# Substitutions at a nanobody interface with ribosomal protein uS8

An arginine projecting from a helix marked the binding site on the target, bacterial small ribosomal subunit protein uS8. All the complementarity-determining regions (CDRs) of the starting nanobody converged on it.

Target sequence: MLDTISDMLTRIRNAQMAGHEEVEIPFSKLKLAIAKILEEKNFIESVEKDGEGTGKKVRIQLKYENISNNKRVPFIKGIRRVSREGQRIYAKKSEIKSVKNGYGFSVVSTSRGVMTGESARKNGLGGEVICEVW

Starting nanobody sequence: QVQLQESGGGLVQAGGSLRLSCAASGSILRILGGGWYRQAPGKEREQVAGIDSDGNTTYADSVKGRFTISRDNDTVYLQMNSLKPEDTAVYYCAAFLGIDGDEHSWEEYWGQGTQVTVSS

Backbone model:
């Protein structure tokens, strides 16, 4: 797969389908940054960089919630990939939109790093909209 | 609003077969993967079978060899053979649907459930 962010999102989806407690993703600084935002927003239990050299990985502990007495479901309800290799999507600070009426968030790559759309707006920054999570 | 609809449930005698289907109503959505879950009265919901976008399947031990999950672009199926009274439950479908025409953008949906009753 040429789009490494799309590979990450697919791995998360498949792990959630199988009910796995964790997923391993080949390391990149961008993937780790995205996962750290997921952790900060409490959408995953935890994330760590694991391994050394070319074997480095992003190891994510997935989060599940009990909606009713006997209903265990993934905490991440959906992800929309916004930018991809064939089509990059950029937004000015005023163009960064709320995700799911505030129940989700966007991940934006800015000149000052990768952050949520809300954080980018607060800091007066635009950037490349990577994905939306809810 | 997209909604999953289960069908194919009902009453069957032990040893019989049923085929459950789960499809999105109101639009054509590409199913990237999904699963079937069941809940008998007084018991916790359990995953019965799952299938991902690559066609990899998983099964609960209690149904392995008797149930087969499959899918196409718009439906997830559960073929249930050699049914036993202990298979009696409400069966729920969950599916990961592609959004924006992109196989890497997805959202999870659940159906309302369909009753399966296996008489002895």
């Amino acid at each position: 797969m040429l789009d490494t962010i799309s590979d990450m999102l697919t791995r998360i989806r498949n792990a959630q389908m199988a009910g796995h407690e964790e997923v391993e993703i080949p390391f990149s600084k961008l993937k780790l940054a995205i996962a750290k935002i997921l952790e900060e927003k409490n959408f995953i239990e935890s994330v760590e960089k694991d391994g050394e050299g070319t074997g480095k990985k992003v190891r994510i502990q997935l989060k599940y919630e009990n909606i009713s007495n006997n209903k265990r479901v993934p905490f991440i309800k959906g992800i929309r990939r916004v930018s991809r290799e064939g089509q990059r999507i950029y937004a000015k600070k005023s163009e960064i939109k709320s995700v799911k009426n505030g129940y989700g968030f966007s991940v934006v790559s800015t000149s000052r790093g990768v952050m949520t759309g809300e954080s980018a707006r607060k800091n007066g920054l635009g950037g490349e909209v990577i994905c939306e999570v809810w | 609003q997209v909604q999953l609809q289960e069908s194919g449930g009902g009453l069957v005698q032990a040893g019989g077969s049923l085929r459950l289907s789960c499809a999105a109503s109101g639009s054509i959505l590409r199913i990237l993967g999904g699963g079937w879950y069941r809940q008998a009265p007084g018991k916790e919901r359990e995953q019965v079978a799952g299938i991902d976008s690559d066609g990899n399947t998983t099964y609960a031990d209690s149904v392995k060899g008797r149930f087969t999950i499959s899918r196409d672009n718009d439906t997830v199926y559960l073929q249930m053979n050699s049914l036993k009274p202990e298979d009696t439950a409400v069966y729920y479908c969950a599916a990961f649907l592609g959004i924006d025409g992109d196989e890497h953008s997805w959202e999870e949906y659940w159906g309302q459930g369909t009753q399966v009753t296996v008489s002895s």

All structures and binding effects described here were model predictions, and experiments might show something different. Residues were numbered sequentially along each chain, without an antibody numbering scheme.

The arginine, R13, shared its helix with target residues N14, Q16 and M17. Nearby lay a basic target strand carrying K77, R80 and R81, along which the binder's CDR3 formed backbone hydrogen bonds. Every substitution was made in the binder, and each mutant was compared with the parent, meaning the best design at that point.

## CDR2 and the base of CDR3

The first mutant carried D to H at position 54 in CDR2, where the aspartate only grazed target N14. Predicted affinity was essentially unchanged, and the starting design remained the parent. The histidine found no lasting partner, and binder E44 lost its contact with target N70. Position 54 was probably too peripheral for this exchange to matter.

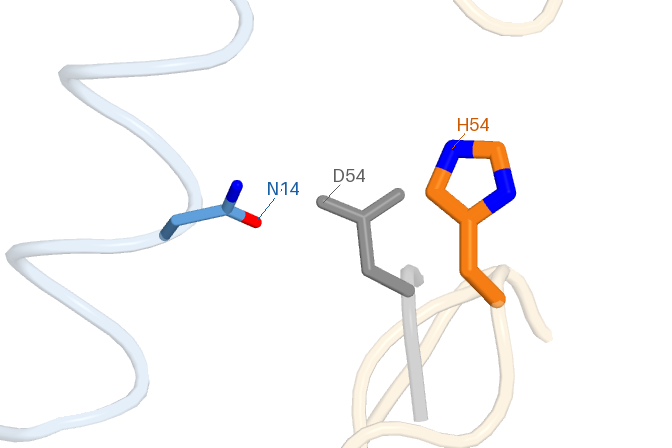
D to H at position 54 beside target N14, with the old side chain in gray, the new one in orange and the target in blue. Each close-up shows one of several predicted models, with close polar atoms joined by dashes; only those that persist from model to model count as bonds in the text.

In CDR3, E to I at position 108 replaced a glutamate that rested against target P74 and shared a backbone hydrogen bond with target K77. Predicted affinity increased, and this mutant became the parent. The isoleucine preserved those interactions and also packed against K77, while binder E44 again left target N70. A better fit against K77, whose side chain is nonpolar for much of its length, may have supplied the gain.

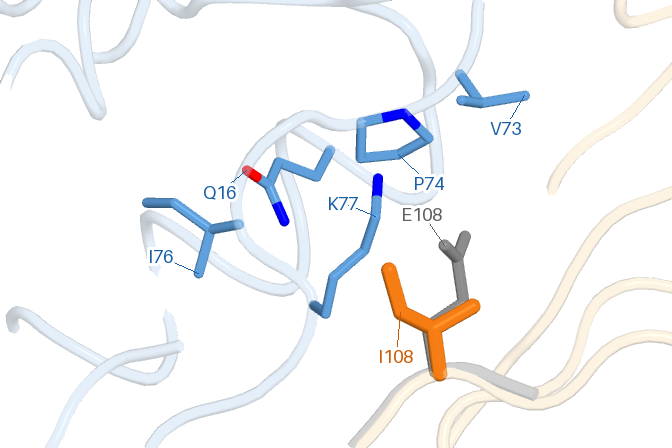
E to I at position 108, with target Q16, V73, P74, I76 and K77.

## Loops facing the target's arginines and strand

The next mutant combined L to T at position 32, D to N at position 52, S to Y at position 53 and D to Y at position 102. In the parent, L32 of CDR1 lay against target R13, while in CDR2, D52 touched target N14 and M17 and S53 hydrogen-bonded to R13. D102 of CDR3 formed salt bridges with target R81 and R84. Predicted affinity decreased sharply, and the set was discarded. No reliable bound arrangement emerged. Crowding near R13 and the loss of negative charge were plausible causes, but no single substitution could be blamed.

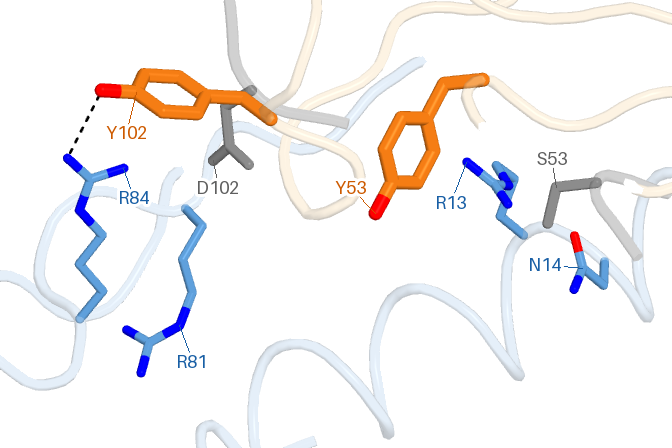
D to Y at position 102 and S to Y at position 53, with target R13, N14, R81 and R84.

D to W at position 100 removed a CDR3 aspartate that lay against target R80 and formed a salt bridge with it. The result was a decrease in predicted affinity, so the aspartate stayed. Although tryptophan can stack on arginine, this one made no stable target contact. A new contact between binder Y92 and target K71 apparently failed to make up for the lost charge pair.

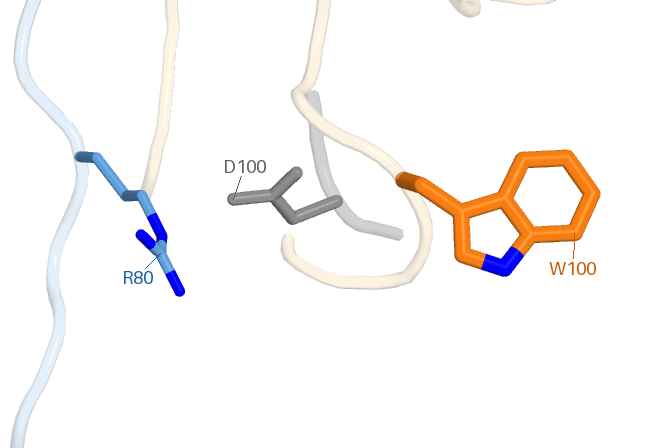
D to W at position 100, with target R80.

At the neighboring residue, I to L at position 99 altered a side chain that touched target R80 and W134. Predicted affinity held steady, and the parent was retained. Leucine kept the contact with W134 but not with R80, suggesting that an aliphatic group against the tryptophan was sufficient here.

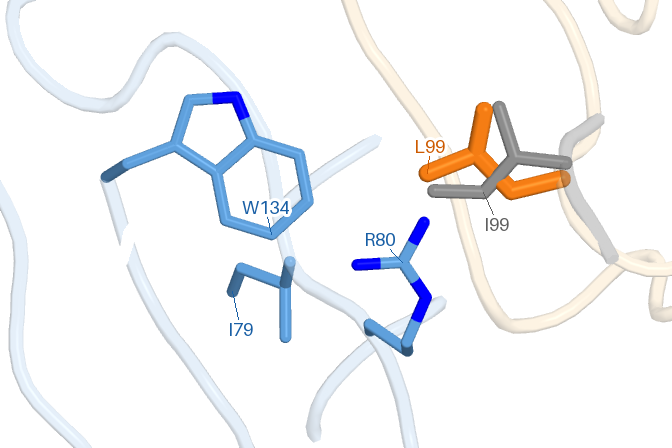
I to L at position 99, with target I79, R80 and W134.

I to D at position 108 put an acid in place of the isoleucine that contacted target P74 and K77. There was little change in predicted affinity, and isoleucine was kept. The aspartate lost P74 but maintained both the packing and the backbone hydrogen bond with K77. Elsewhere, binder T58 lost contact with target A18. Because aspartate did about as well as isoleucine, neither hydrophobicity nor charge removal alone explained the earlier gain. Both residues are shorter than glutamate and may have settled more easily against K77.

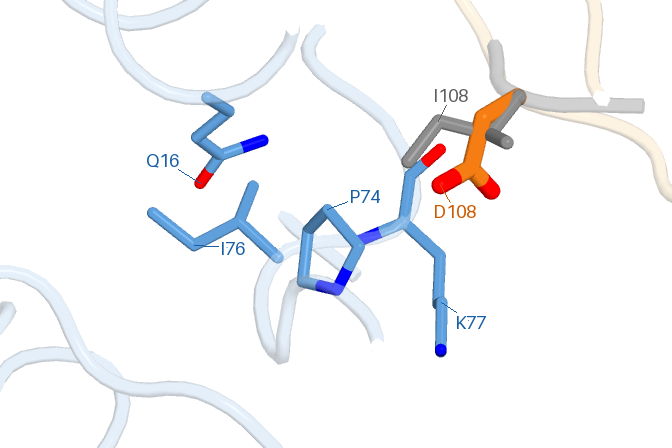
I to D at position 108, with target Q16, P74, I76 and K77.

## The helix face and the surrounding loops

Another mutant joined L to F at position 32, G to Q at position 33, I to F at position 51 and D to S at position 100. Binder L32 had contacted target R13, G33 of CDR1 and I51 of CDR2 had only brushed target M17, and D100 had paired with target R80. A large decrease in predicted affinity followed, and none of the substitutions was kept. The complex could not be modelled with confidence. Added bulk near the helix and the missing salt bridge could each have contributed.

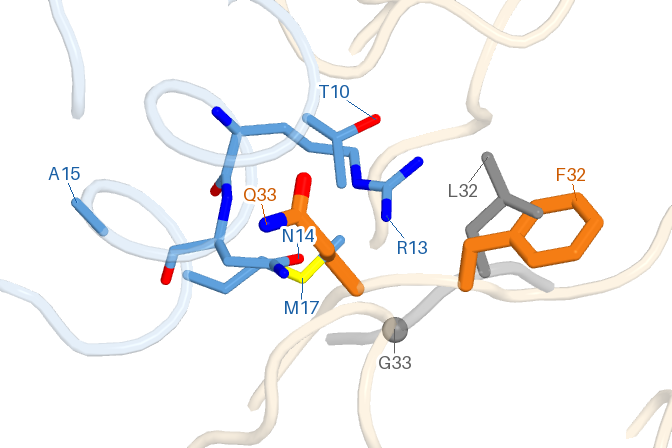
G to Q at position 33 and L to F at position 32, overlaid on the parent's pose with target T10, R13, N14, A15 and M17.

Within CDR3, F to L at position 96 was combined with I to L at position 99, D to V at position 100 and S to Q at position 105. The phenylalanine had covered target R13, Q16 and M17. The others had all touched target R80, with I99 also reaching target W134 and S105 hydrogen-bonding to the backbone of target R81. Predicted affinity decreased steeply, leaving the parent in place. No dependable pose was available to explain the loss. Since leucine at position 99 had been tolerated alone, the cause probably lay in the other substitutions or in their combination.

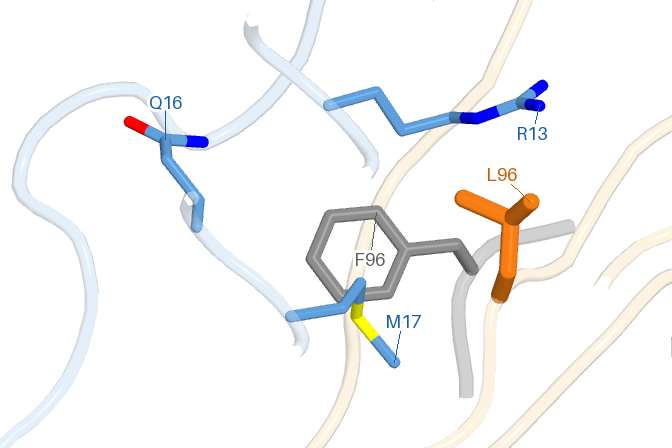
F to L at position 96, with target R13, Q16 and M17.

A different CDR3 set comprised F to Y at position 96, D to S at position 102, S to G at position 105 and I to G at position 108. In the parent, these residues respectively met the target's helix, its R81 and R84, its R80 and R81, and its P74 and K77. Predicted affinity decreased, and the set was not carried forward.

The tyrosine formed a hydrogen bond to target Q16, but S102 had no steady partner, G105 only skimmed the strand and G108 kept just its backbone bond. Other contacts rearranged: binder H104 moved from target S6 toward R81 and R84, and binder D100 stopped packing against target R80. Lost side-chain contacts and the flexibility of glycine may have loosened the loop, although the individual effects could not be separated.

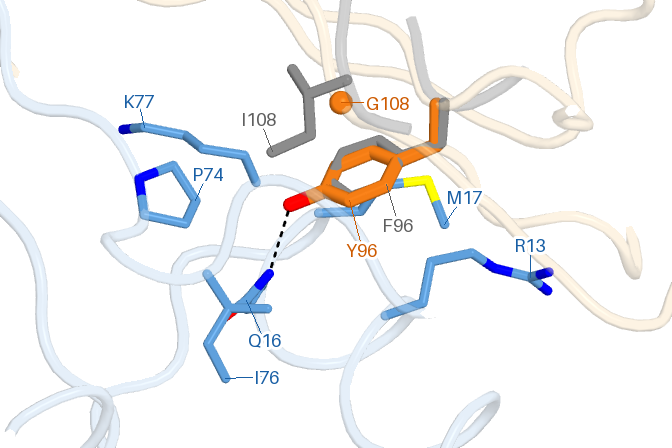
F to Y at position 96 and I to G at position 108, with target R13, Q16, M17, P74, I76 and K77.

F to I at position 96 exchanged the ring lying on target R13, Q16 and M17 for a branched aliphatic group. Predicted affinity stayed about level, and the parent was unchanged. Isoleucine still reached R13 and M17, so aromaticity appeared dispensable. Binder D102 gained packing against target R84, whereas binder I108 lost its packing against target K77, which cautioned against giving that contact too much weight.

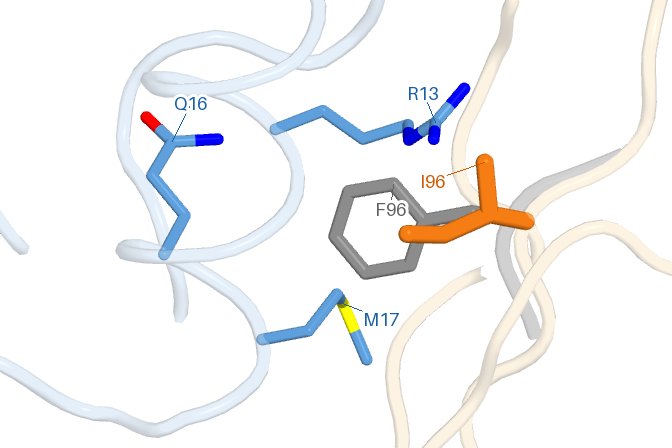
F to I at position 96, with target R13, Q16 and M17.

In CDR1, G to R at position 33 introduced a long, charged side chain where glycine had scarcely reached target M17. This decreased predicted affinity, and glycine was retained. The arginine made no persistent target contact, and the nanobody shifted. Binder Q47, D52 and S53 lost their respective interactions with target M17, N14 and R13, while binder Y37 and I108 came against M17. The original pose probably had no room for the side chain.

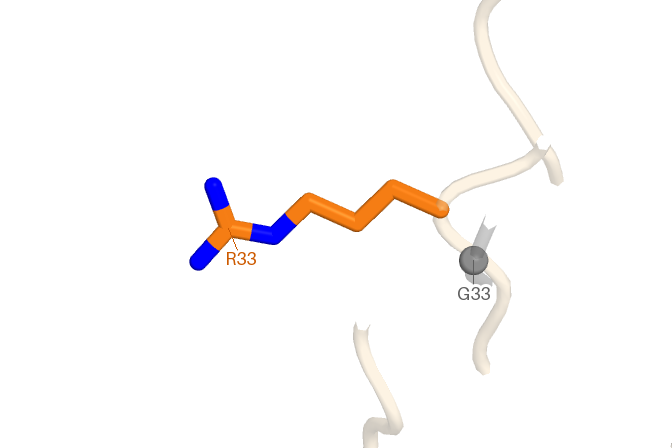
G to R at position 33, with the parent overlaid on the mutant's pose.

G to P at position 33 changed the same glycine at the edge of target M17. Here the decrease in predicted affinity was large, and the mutant was dropped. It could not be placed reliably on the target. Proline both adds bulk and restricts the backbone, so together with the arginine result it suggested a need for glycine's small size or conformational freedom.

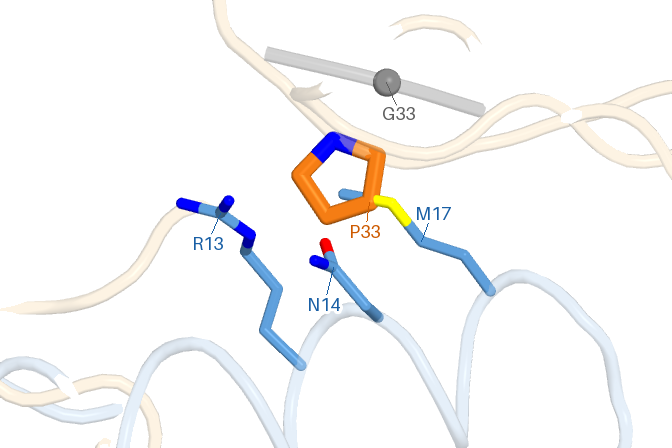
G to P at position 33, overlaid on the parent's pose with target R13, N14 and M17.

F to Y at position 96 was then made alone, adding a hydroxyl to the ring that contacted target R13, Q16 and M17. Predicted affinity increased, making this mutant the new parent. Tyrosine stayed against R13 and M17 and hydrogen-bonded to Q16. That bond, which neither the phenylalanine nor the isoleucine side chain could form, was the likely source of the gain. The earlier set containing this tyrosine had therefore probably suffered from its other substitutions.

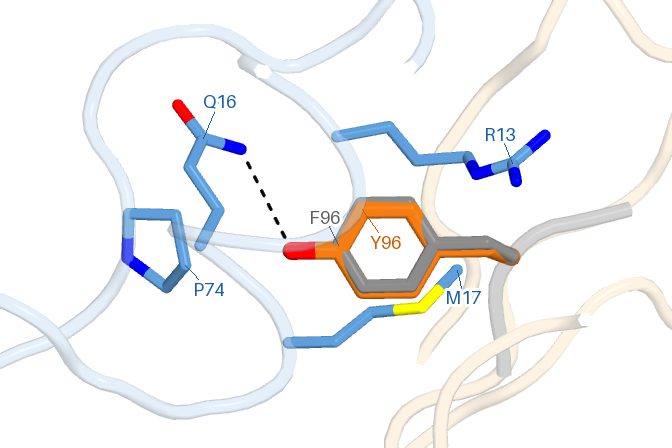
F to Y at position 96, with target R13, Q16, M17 and P74.

L to Y at position 32 enlarged the CDR1 residue resting on target R13. No appreciable change in predicted affinity resulted, and leucine stayed. The tyrosine made only glancing contact with target R13 and M17, while binder T58 gained a hydrogen bond to the backbone of target A18. Either the leucine's contact contributed little or the new bond offset its loss.

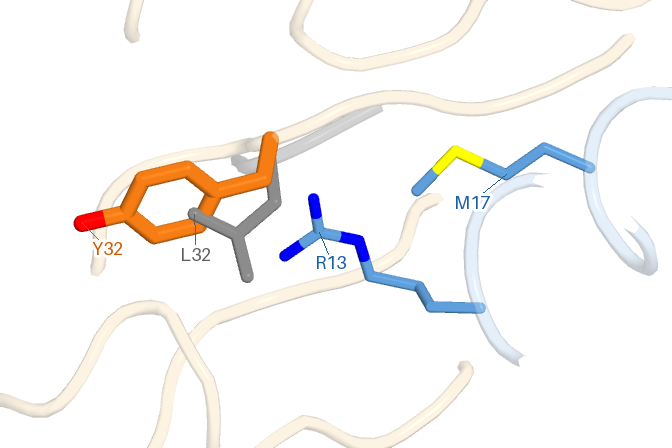
L to Y at position 32, with target R13 and M17.

## CDR1 and the middle of CDR3

One mutant brought together I to N at position 28, I to V at position 31, E to P at position 103 and H to F at position 104. Neither CDR1 isoleucine had a stable target contact. In CDR3, the backbone of E103 hydrogen-bonded to target R13, and H104 touched target S6 and hydrogen-bonded to target T10. An increase in predicted affinity followed, and the whole set passed into the parent.

Binder N28 and V31 made no lasting contact, and P103 preserved the backbone bond to R13. F104 gave up the bond to T10 but lay against target S6 and R81. Proline may have stiffened the loop, and an aromatic ring can pack well against arginine, but neither substitution was tested alone.

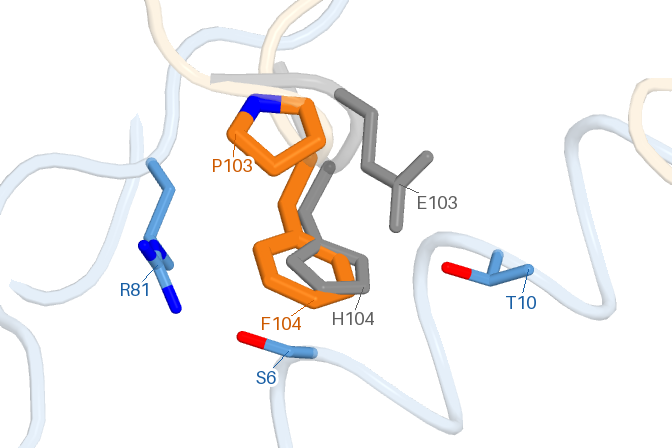
H to F at position 104 and E to P at position 103, with target S6, T10 and R81.

D to N at position 102 neutralized the aspartate that formed salt bridges with target R81 and R84. Predicted affinity remained much the same, and the aspartate was kept. Asparagine came only loosely within reach of those arginines, so the contacts did not explain the tolerance. The salt bridges may have gained little over interactions with water.

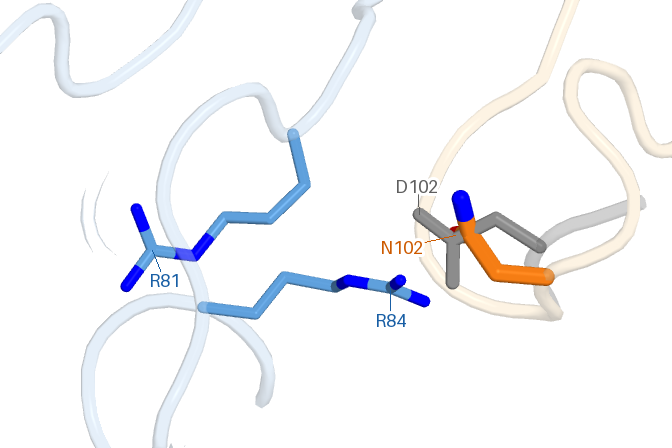
D to N at position 102, with target R81 and R84.

## The whole interface

The best design carried I to N at position 28, I to V at position 31, F to Y at position 96, E to P at position 103, H to F at position 104 and E to I at position 108. Its predicted affinity was greatly increased over the start, and its interface was modelled with moderate confidence.

Final nanobody sequence: QVQLQESGGGLVQAGGSLRLSCAASGSNLRVLGGGWYRQAPGKEREQVAGIDSDGNTTYADSVKGRFTISRDNDTVYLQMNSLKPEDTAVYYCAAYLGIDGDPFSWEIYWGQGTQVTVSS

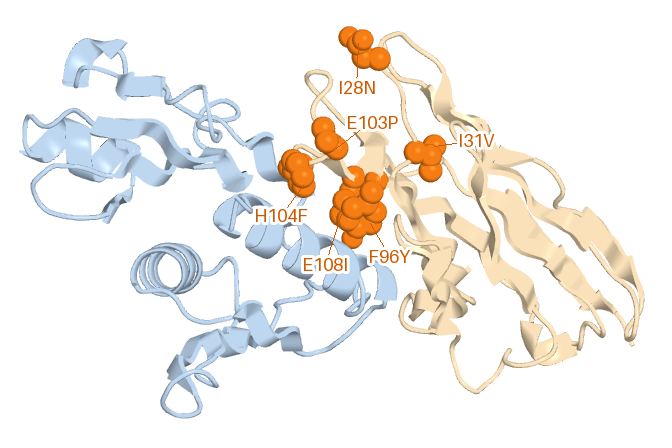
The final complex, with the target in pale blue, the binder in pale orange and side chains that differ from the start as orange spheres.

The predictions favored a binder whose CDR3 followed the target's strand while covering the helix around R13. The best-supported preferences were tyrosine at position 96, within hydrogen-bonding reach of target Q16, aspartate at position 100 opposite target R80, and glycine at position 33. At position 108, isoleucine was favored over glutamate, with aspartate comparable to isoleucine. Proline at 103 and phenylalanine at 104 were favored as part of a set. Binder W106, against target R13 and the strand, and binder E107, against target K100 and W134, looked central but were never varied.

Modelled binding tolerated tyrosine at position 32, histidine at 54, leucine at 99 and asparagine at 102, so not every salt bridge appeared equally valuable. The predictions disfavored a bulky or rigid residue at position 33, tryptophan in place of the acid at 100, and the combined substitutions that added bulk to CDR1 or CDR2 beside the helix or replaced several of the CDR3 side chains lining the strand.